The binder covered a mostly helical surface of a Micromonospora hemerythrin HHE cation binding domain-containing protein, where leucine, tryptophan and tyrosine side chains form a hydrophobic patch bordered by arginines.

Target sequence: MVTHPIQQPTTVLRRALAAPGPGWREQLIVQLGPVRRGFTEHVRVTEGPSGRYAAVLRTAPRLHRGVHLLVGEHTAIVGALAALQHAAGLASVSAEELREQTGNLLRALDRHRRRGADLLWEAYQADLGGED

Starting minibinder, 84 residues: PSEYYTEEDRKKEKEFNKKSNKEVEKRIKEEMKKYPKDLGPEKHFTTYMEILLRIMFEKIKNAKSPEERLLNIRFFYLKLEDLF

Here is the predicted structure of the unmutated complex.
Amino acid sequence: MVTHPIQQPTTVLRRALAAPGPGWREQLIVQLGPVRRGFTEHVRVTEGPSGRYAAVLRTAPRLHRGVHLLVGEHTAIVGALAALQHAAGLASVSAEELREQTGNLLRALDRHRRRGADLLWEAYQADLGGED
Amino acid sequence: PSEYYTEEDRKKEKEFNKKSNKEVEKRIKEEMKKYPKDLGPEKHFTTYMEILLRIMFEKIKNAKSPEERLLNIRFFYLKLEDLF
Repeated sequence: MVTHPIQQPTTVLRRALAAPGPGWREQLIVQLGPVRRGFTEHVRVTEGPSGRYAAVLRTAPRLHRGVHLLVGEHTAIVGALAALQHAAGLASVSAEELREQTGNLLRALDRHRRRGADLLWEAYQADLGGED
Repeated sequence: PSEYYTEEDRKKEKEFNKKSNKEVEKRIKEEMKKYPKDLGPEKHFTTYMEILLRIMFEKIKNAKSPEERLLNIRFFYLKLEDLF
């Protein structure tokens, strides 16, 4: 289950964004490892051999475009996580800039999760509107 | 929604989601017993999704009020977000 591996670290970061305090940079550095590992697992579970995207395309081949777009989002988010981790290690990058980048990343993760749910709904909807 | 979505509404929805998840997962587990244990990850996920959708469409269709129907729809969407 993808949500479990990254759910707690992103919750910690969301709370820190809402009420910033001393040690924000250090907390970001601590949580980025778990978030990156969790997202790597998400990519494996979805894109990997016999993964969830393959199951979706077997069920609903017409959704190939939607799956392709989700894969592109994987690439973008992996890159954003790497860039944020690099930036967090640079003294020249302010805490304010790191908070802004973290917020953008969290919004991208939320959007990705929502689009995945929309795709699942489209792939597996059956008699919702037809037989009632 | 925050103007019209009270703390009592949030608590009610949380309790509804907890109860619904327990019921739905129990039903999925029972139906999965009818299938071979060696389905493989793709067929296992597809079978899980088909059972989940059937259960959730049933619960939405048989909802006793517009409020219950909405709660079931919101629970289903949250369930999908957790799966993907």

All structures and changes in binding were computed by prediction, and none was measured in the laboratory. The starting binder met the target through its second and third helices and its terminal residue. Each candidate added mutations to the parent sequence, the best binder so far.

## Candidate 1: L53F+D82N

Leu53, in the binder's second helix, lay against target Tyr124 and Gln125, while Asp82, in the third, grazed the target's N-terminus. The modelled interface improved greatly, and this became the parent sequence. Phe53 also reached target Trp121 and Leu128, and Asn82 hydrogen-bonded to target Arg113. Either mutation could have contributed.

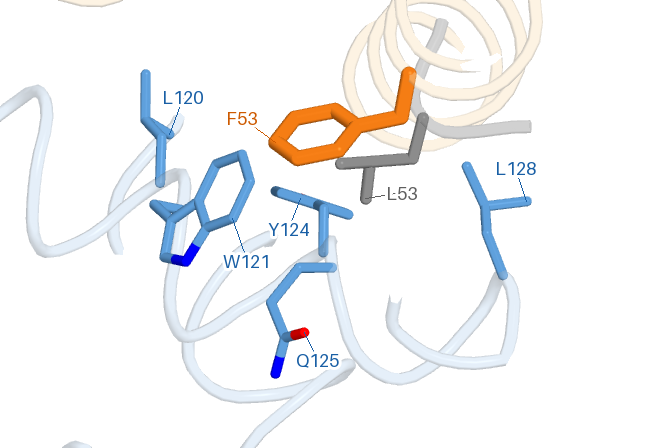
L53F beside target Trp121, Tyr124 and Leu128, with the old side chain gray, the new one orange and target residues blue. Dashes in these pictures mark polar contacts in a single prediction; the discussion ignores those that don't recur across predictions.

## Candidate 2: E42I+F45I+F57Y

In the second helix, Glu42 formed a salt bridge with target Arg58, Phe45 contacted target Arg52, Ala55 and Leu120, and Phe57 met target Trp121 and Leu128. The predicted loss was large, and the parent stayed. The binder could not be placed reliably, so removal of the charge or the Phe45 ring is only a possible cause.

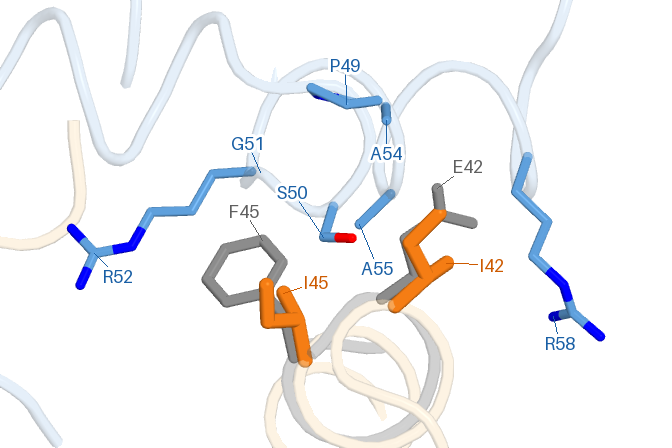
E42I+F45I near target Arg52, Ala55 and Arg58.

## Candidate 3: L80F+L83I

In the third helix, Leu80 sat against target Ala117, Leu120 and Trp121, and the Leu83 backbone hydrogen-bonded to target Arg52. The modelled interaction got much weaker, and both mutations were dropped. The new residues kept those partners, but binder Phe53 lost target Gln125 and Leu128, suggesting that a second ring nearby crowded it.

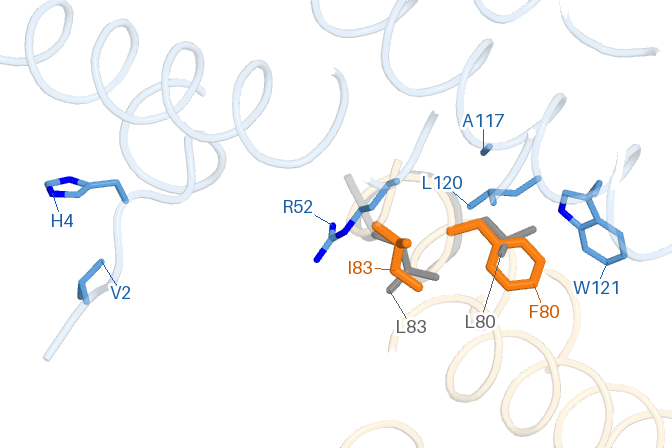
L80F+L83I with target Arg52, Leu120 and Trp121.

## Candidate 4: F53A+N82D

Binder Phe53 spanned target Trp121, Tyr124, Gln125 and Leu128, and Asn82 bonded to target Arg113. The predicted effect was about neutral, so the parent was retained. Ala53 kept only target Tyr124, and Asp82 lost the hydrogen bond. Evidently neither the ring nor that bond was essential here, leaving the first gain unexplained by those contacts.

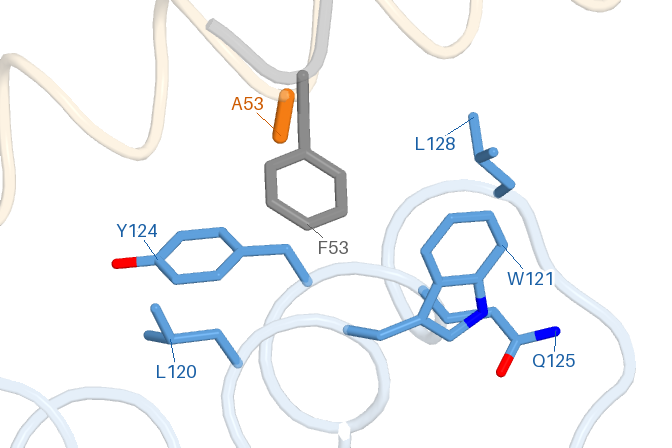
F53A facing target Trp121, Tyr124 and Leu128.

## Candidate 5: F57N+F76L

Binder Phe57 and third-helix Phe76 both touched target Trp121, with Phe57 also reaching target Leu128. The modelled interface improved, and both mutations entered the parent sequence. Asn57 hydrogen-bonded to target Gln125, while Leu76 preserved the tryptophan contact. An amide may suit this edge of the patch, although its effect was not isolated.

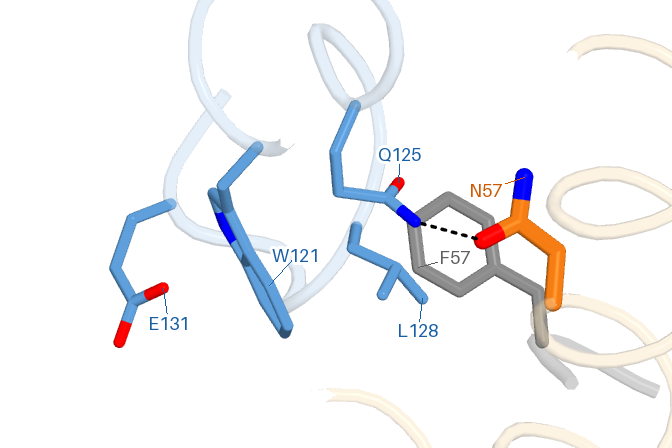
F57N near target Trp121, Gln125 and Leu128.

## Candidate 6: Y48Q+F53Q+L80K

Second-helix Tyr48 had no consistent partner, whereas binder Phe53 and Leu80 both contacted target Trp121. The modelled interface deteriorated sharply, and the candidate was discarded. Gln48 skimmed target Met1, and Gln53 and Lys80 hydrogen-bonded to the target's backbone. Those bonds probably could not repay the cost of moving polar and charged groups from water onto a hydrophobic surface.

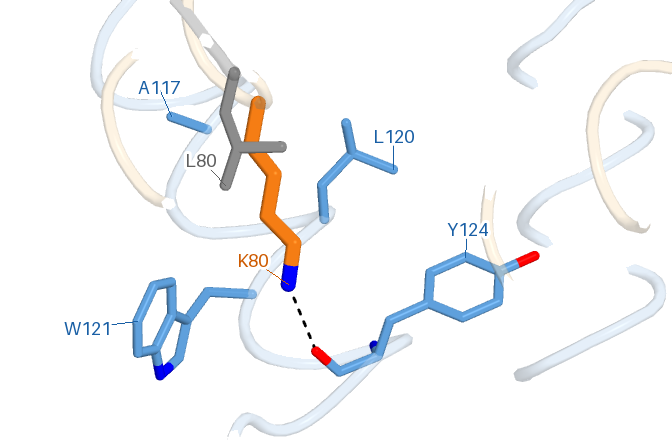
L80K among target Ala117, Leu120, Trp121 and Tyr124.

## Candidate 7: E42W+E81F

Binder Glu42 paired with target Arg58, and third-helix Glu81 rested on target Arg113 and Ala117. A large predicted loss left the parent in place. Phe81 lay along target Arg113 and Arg114. Trp42 still touched target Arg58 but could not form a salt bridge, a plausible source of the loss.

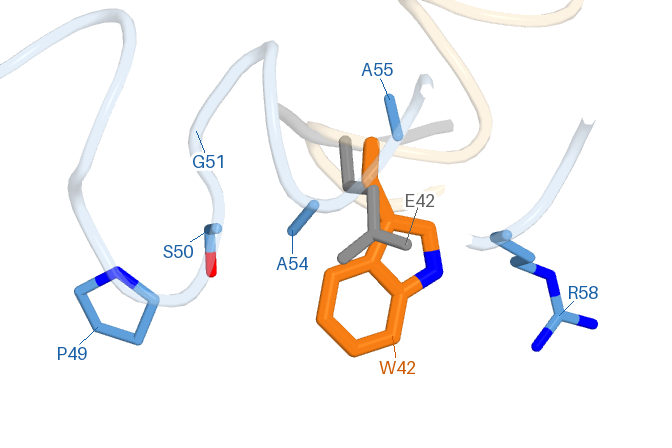
E42W beside target Ala55 and Arg58.

## Candidate 8: F45V+Y48M

Binder Phe45 covered target Arg52 and Leu120, while Tyr48 made no lasting contact. The predicted effect was strongly negative, and neither mutation was kept. No reliable arrangement of the complex emerged. As in candidate 2, a smaller branched residue had replaced Phe45, hinting that its ring helped seat the helix.

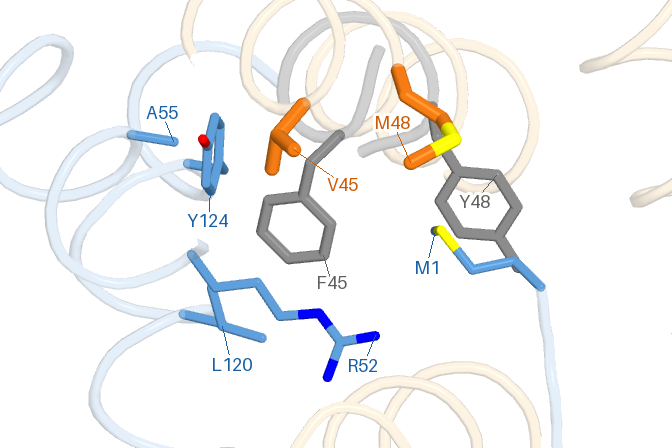
F45V+Y48M with target Met1, Arg52 and Leu120.

## Candidate 9: F53A+E81M

Binder Phe53 contacted target Trp121, Tyr124 and Gln125, and Glu81 met target Arg113 and Ala117. The modelled interaction became far weaker, so the parent stood. Ala53 hardly reached the target, while Met81 added target Arg114. Since alanine had been tolerated earlier, these contacts do not settle the cause.

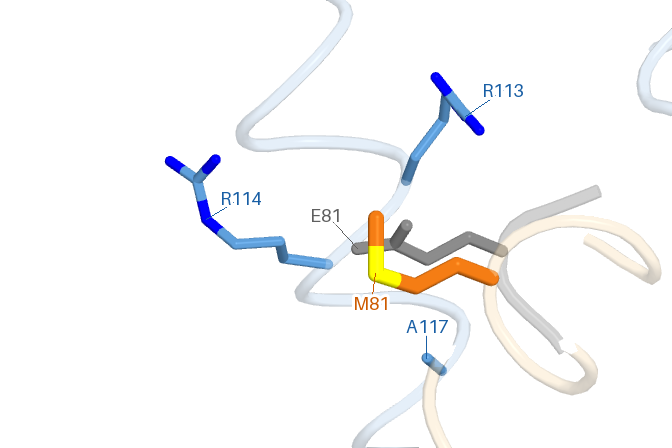
E81M alongside target Arg113, Arg114 and Ala117.

## Candidate 10: E42Q+F45Y

Binder Glu42 supplied the charge opposite target Arg58, and Phe45 leaned on target Arg52 and Leu120. The modelled interface deteriorated markedly, and the pair was dropped. Tyr45 retained both partners, while Gln42 lost the salt bridge and bonded to the backbone of target Pro49. The charge probably mattered, though the added hydroxyl might also have been costly.

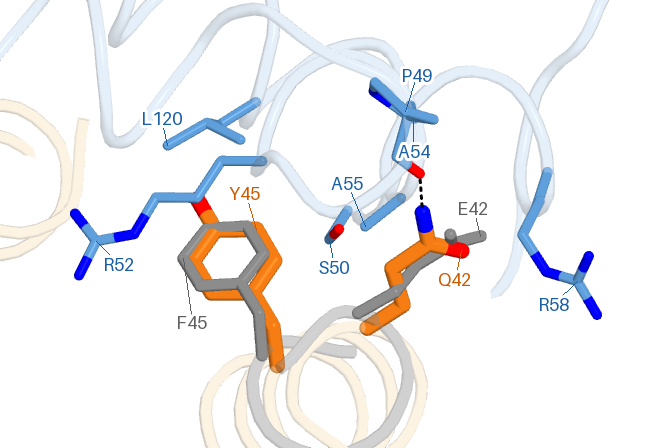
E42Q+F45Y near target Pro49, Arg52, Arg58 and Leu120.

## Candidate 11: F53V+E81D

Binder Phe53 reached target Trp121, Tyr124 and Gln125, and Glu81 reached target Arg113 and Ala117. The result was a large predicted loss, with no change of parent. Val53 lost the tryptophan, Asp81 made only marginal contact, and binder Met49 lost target Leu120. Shortening both side chains may have unsettled the surrounding fit.

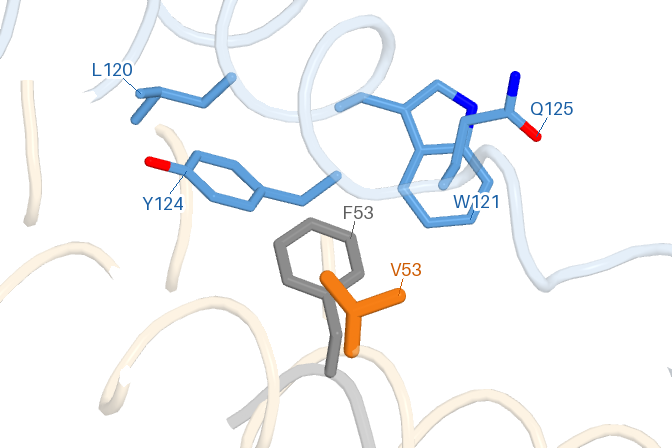
F53V opposite target Trp121, Tyr124 and Gln125.

## Candidate 12: P41K+T46S

In the second helix, Pro41 brushed target Ser50, and Thr46 lightly touched target Ala55, Thr59 and Tyr124. The modelled interaction was essentially unchanged, and the parent remained. Lys41 stayed peripheral, and Ser46 hydrogen-bonded to target Tyr124. Such a bond may add little when it merely replaces one to water.

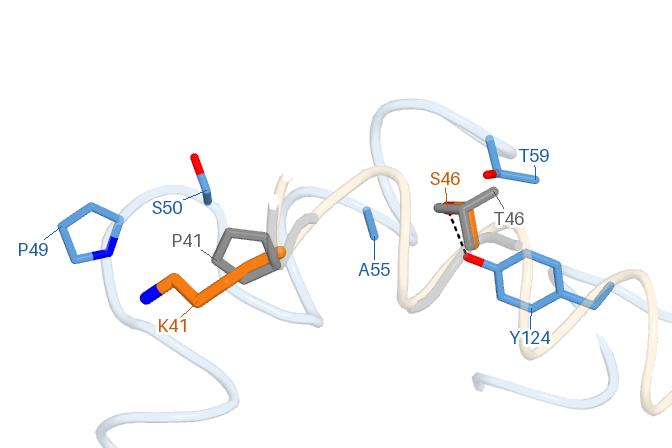
P41K+T46S with target Ser50, Ala55 and Tyr124.

## Candidate 13: H44Y+F53Y

Second-helix His44 lacked a steady partner, while Phe53 adjoined target Trp121, Tyr124 and Gln125. The predicted effect was sharply negative, and both mutations were discarded. Tyr44 found no partner either. Tyr53 bonded to the backbone of target Leu120 but lost the tryptophan, so accommodating its hydroxyl may have displaced the ring.

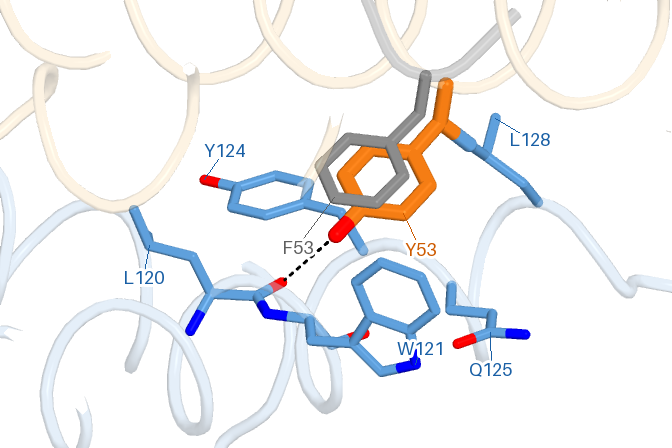
F53Y beside target Leu120, Trp121 and Tyr124.

## Candidate 14: P41L+E50D+L83I

Binder Pro41 and second-helix Glu50 grazed target Ser50 and Tyr124 respectively, and Leu83 contacted target Arg52 and Leu120. The modelled interface held about level, and the parent was kept. All three replacements preserved their contacts, including the bond from Ile83 to target Arg52, which used the binder's backbone. This tolerance points toward L80F as the problem in candidate 3.

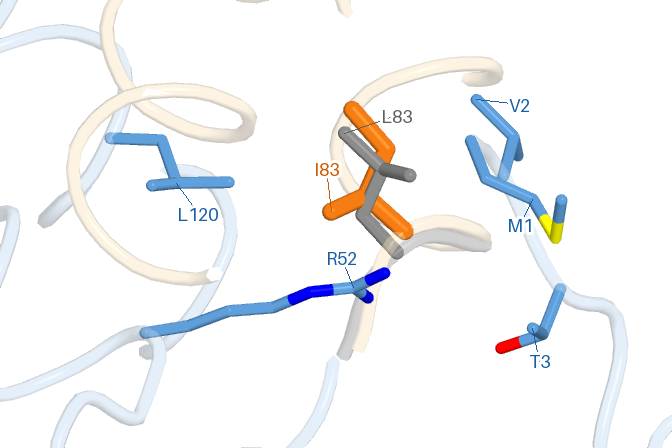
L83I near target Arg52 and Leu120.

## Candidate 15: E50K+E81M+F84L

Binder Glu50 skimmed target Tyr124, Glu81 met target Arg113 and Ala117, and terminal Phe84 nestled among target His42, Thr46, Arg52, Tyr53, Gly116 and Leu120. The modelled interaction got stronger, making this the parent sequence.

Lys50 settled against target Tyr124, while Met81 added target Arg114 and bonded through its backbone to target Arg113. Leu84 gave up target His42 and Thr46 but gained target Leu119. Long, flexible side chains may fit well along tyrosine rings and arginine stems, but no single mutation can be credited, and E81M had also appeared in a large predicted loss.

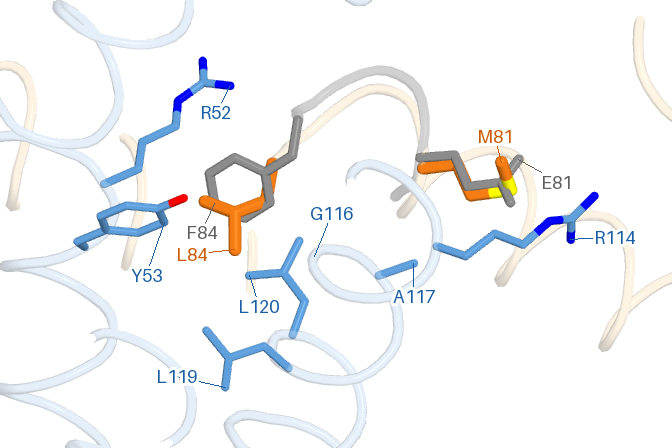
E81M+F84L among target Arg52, Tyr53, Arg114 and Leu119.

## Candidate 16: F53A+R54K+L80F

Binder Phe53 and Leu80 shared target Trp121, and second-helix Arg54 just reached target Leu128. There was no clear predicted gain or loss, so the parent stayed. Ala53 and Lys54 made little or no contact, while Phe80 extended to target Gln125. Compared with candidate 3, alanine at binder position 53 may have left room for the larger neighbour.

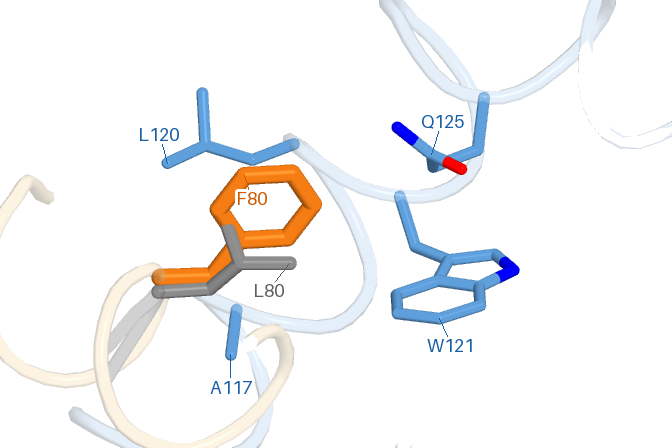
L80F against target Leu120, Trp121 and Gln125.

## Candidate 17: T46V+L80V

Binder Thr46 lay loosely against target Ala55, Thr59 and Tyr124, while Leu80 contacted target Ala117, Leu120 and Trp121. The modelled interface deteriorated, and the mutations were dropped. Val46 rested on target Ala55, but Val80 lost the tryptophan, suggesting that it was too short.

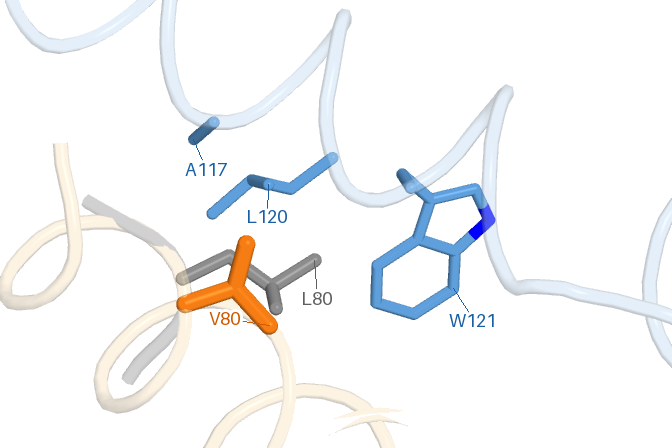
L80V with target Ala117, Leu120 and Trp121.

## The resulting binder

Candidate 15 was the best overall, carrying E50K+L53F+F57N+F76L+E81M+D82N+F84L. Its interface was confidently modelled, with a large predicted gain over the start.

Final sequence: PSEYYTEEDRKKEKEFNKKSNKEVEKRIKEEMKKYPKDLGPEKHFTTYMKILFRIMNEKIKNAKSPEERLLNIRFLYLKLMNLL

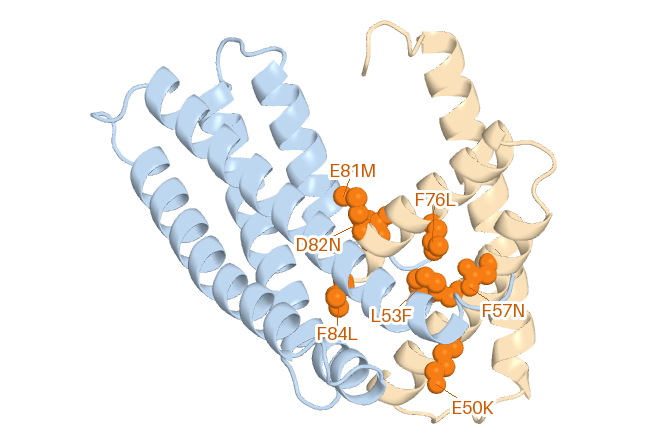
The final complex, with the target pale blue, the binder pale orange and side chains that differ from the start as orange spheres.

The predictions favored a hydrophobic centre, with binder Phe45, Met49, Phe53, Leu76 and Leu80 covering target Leu120, Trp121 and Tyr124. Binder positions 53 and 80 appeared to share space: phenylalanine with leucine did about as well as alanine with phenylalanine, whereas the candidate with rings at both fared poorly.

Around that centre, they favored binder Glu42 opposite target Arg58, the amide of Asn57 beside target Gln125, and a hydrophobic terminal residue near target Arg52 and Tyr53. Binder Lys50 and Met81 were favored as part of a combination. Binder Tyr77 hydrogen-bonded to target Arg114 and Asp118 but, like binder Met49, was never varied.

They disfavored candidates that removed the binder's acid at 42, replaced Phe45, put polar groups at 53, or placed a charged or shorter side chain at 80, even when new hydrogen bonds appeared. Because mutations always came in combination, these preferences remain inferences.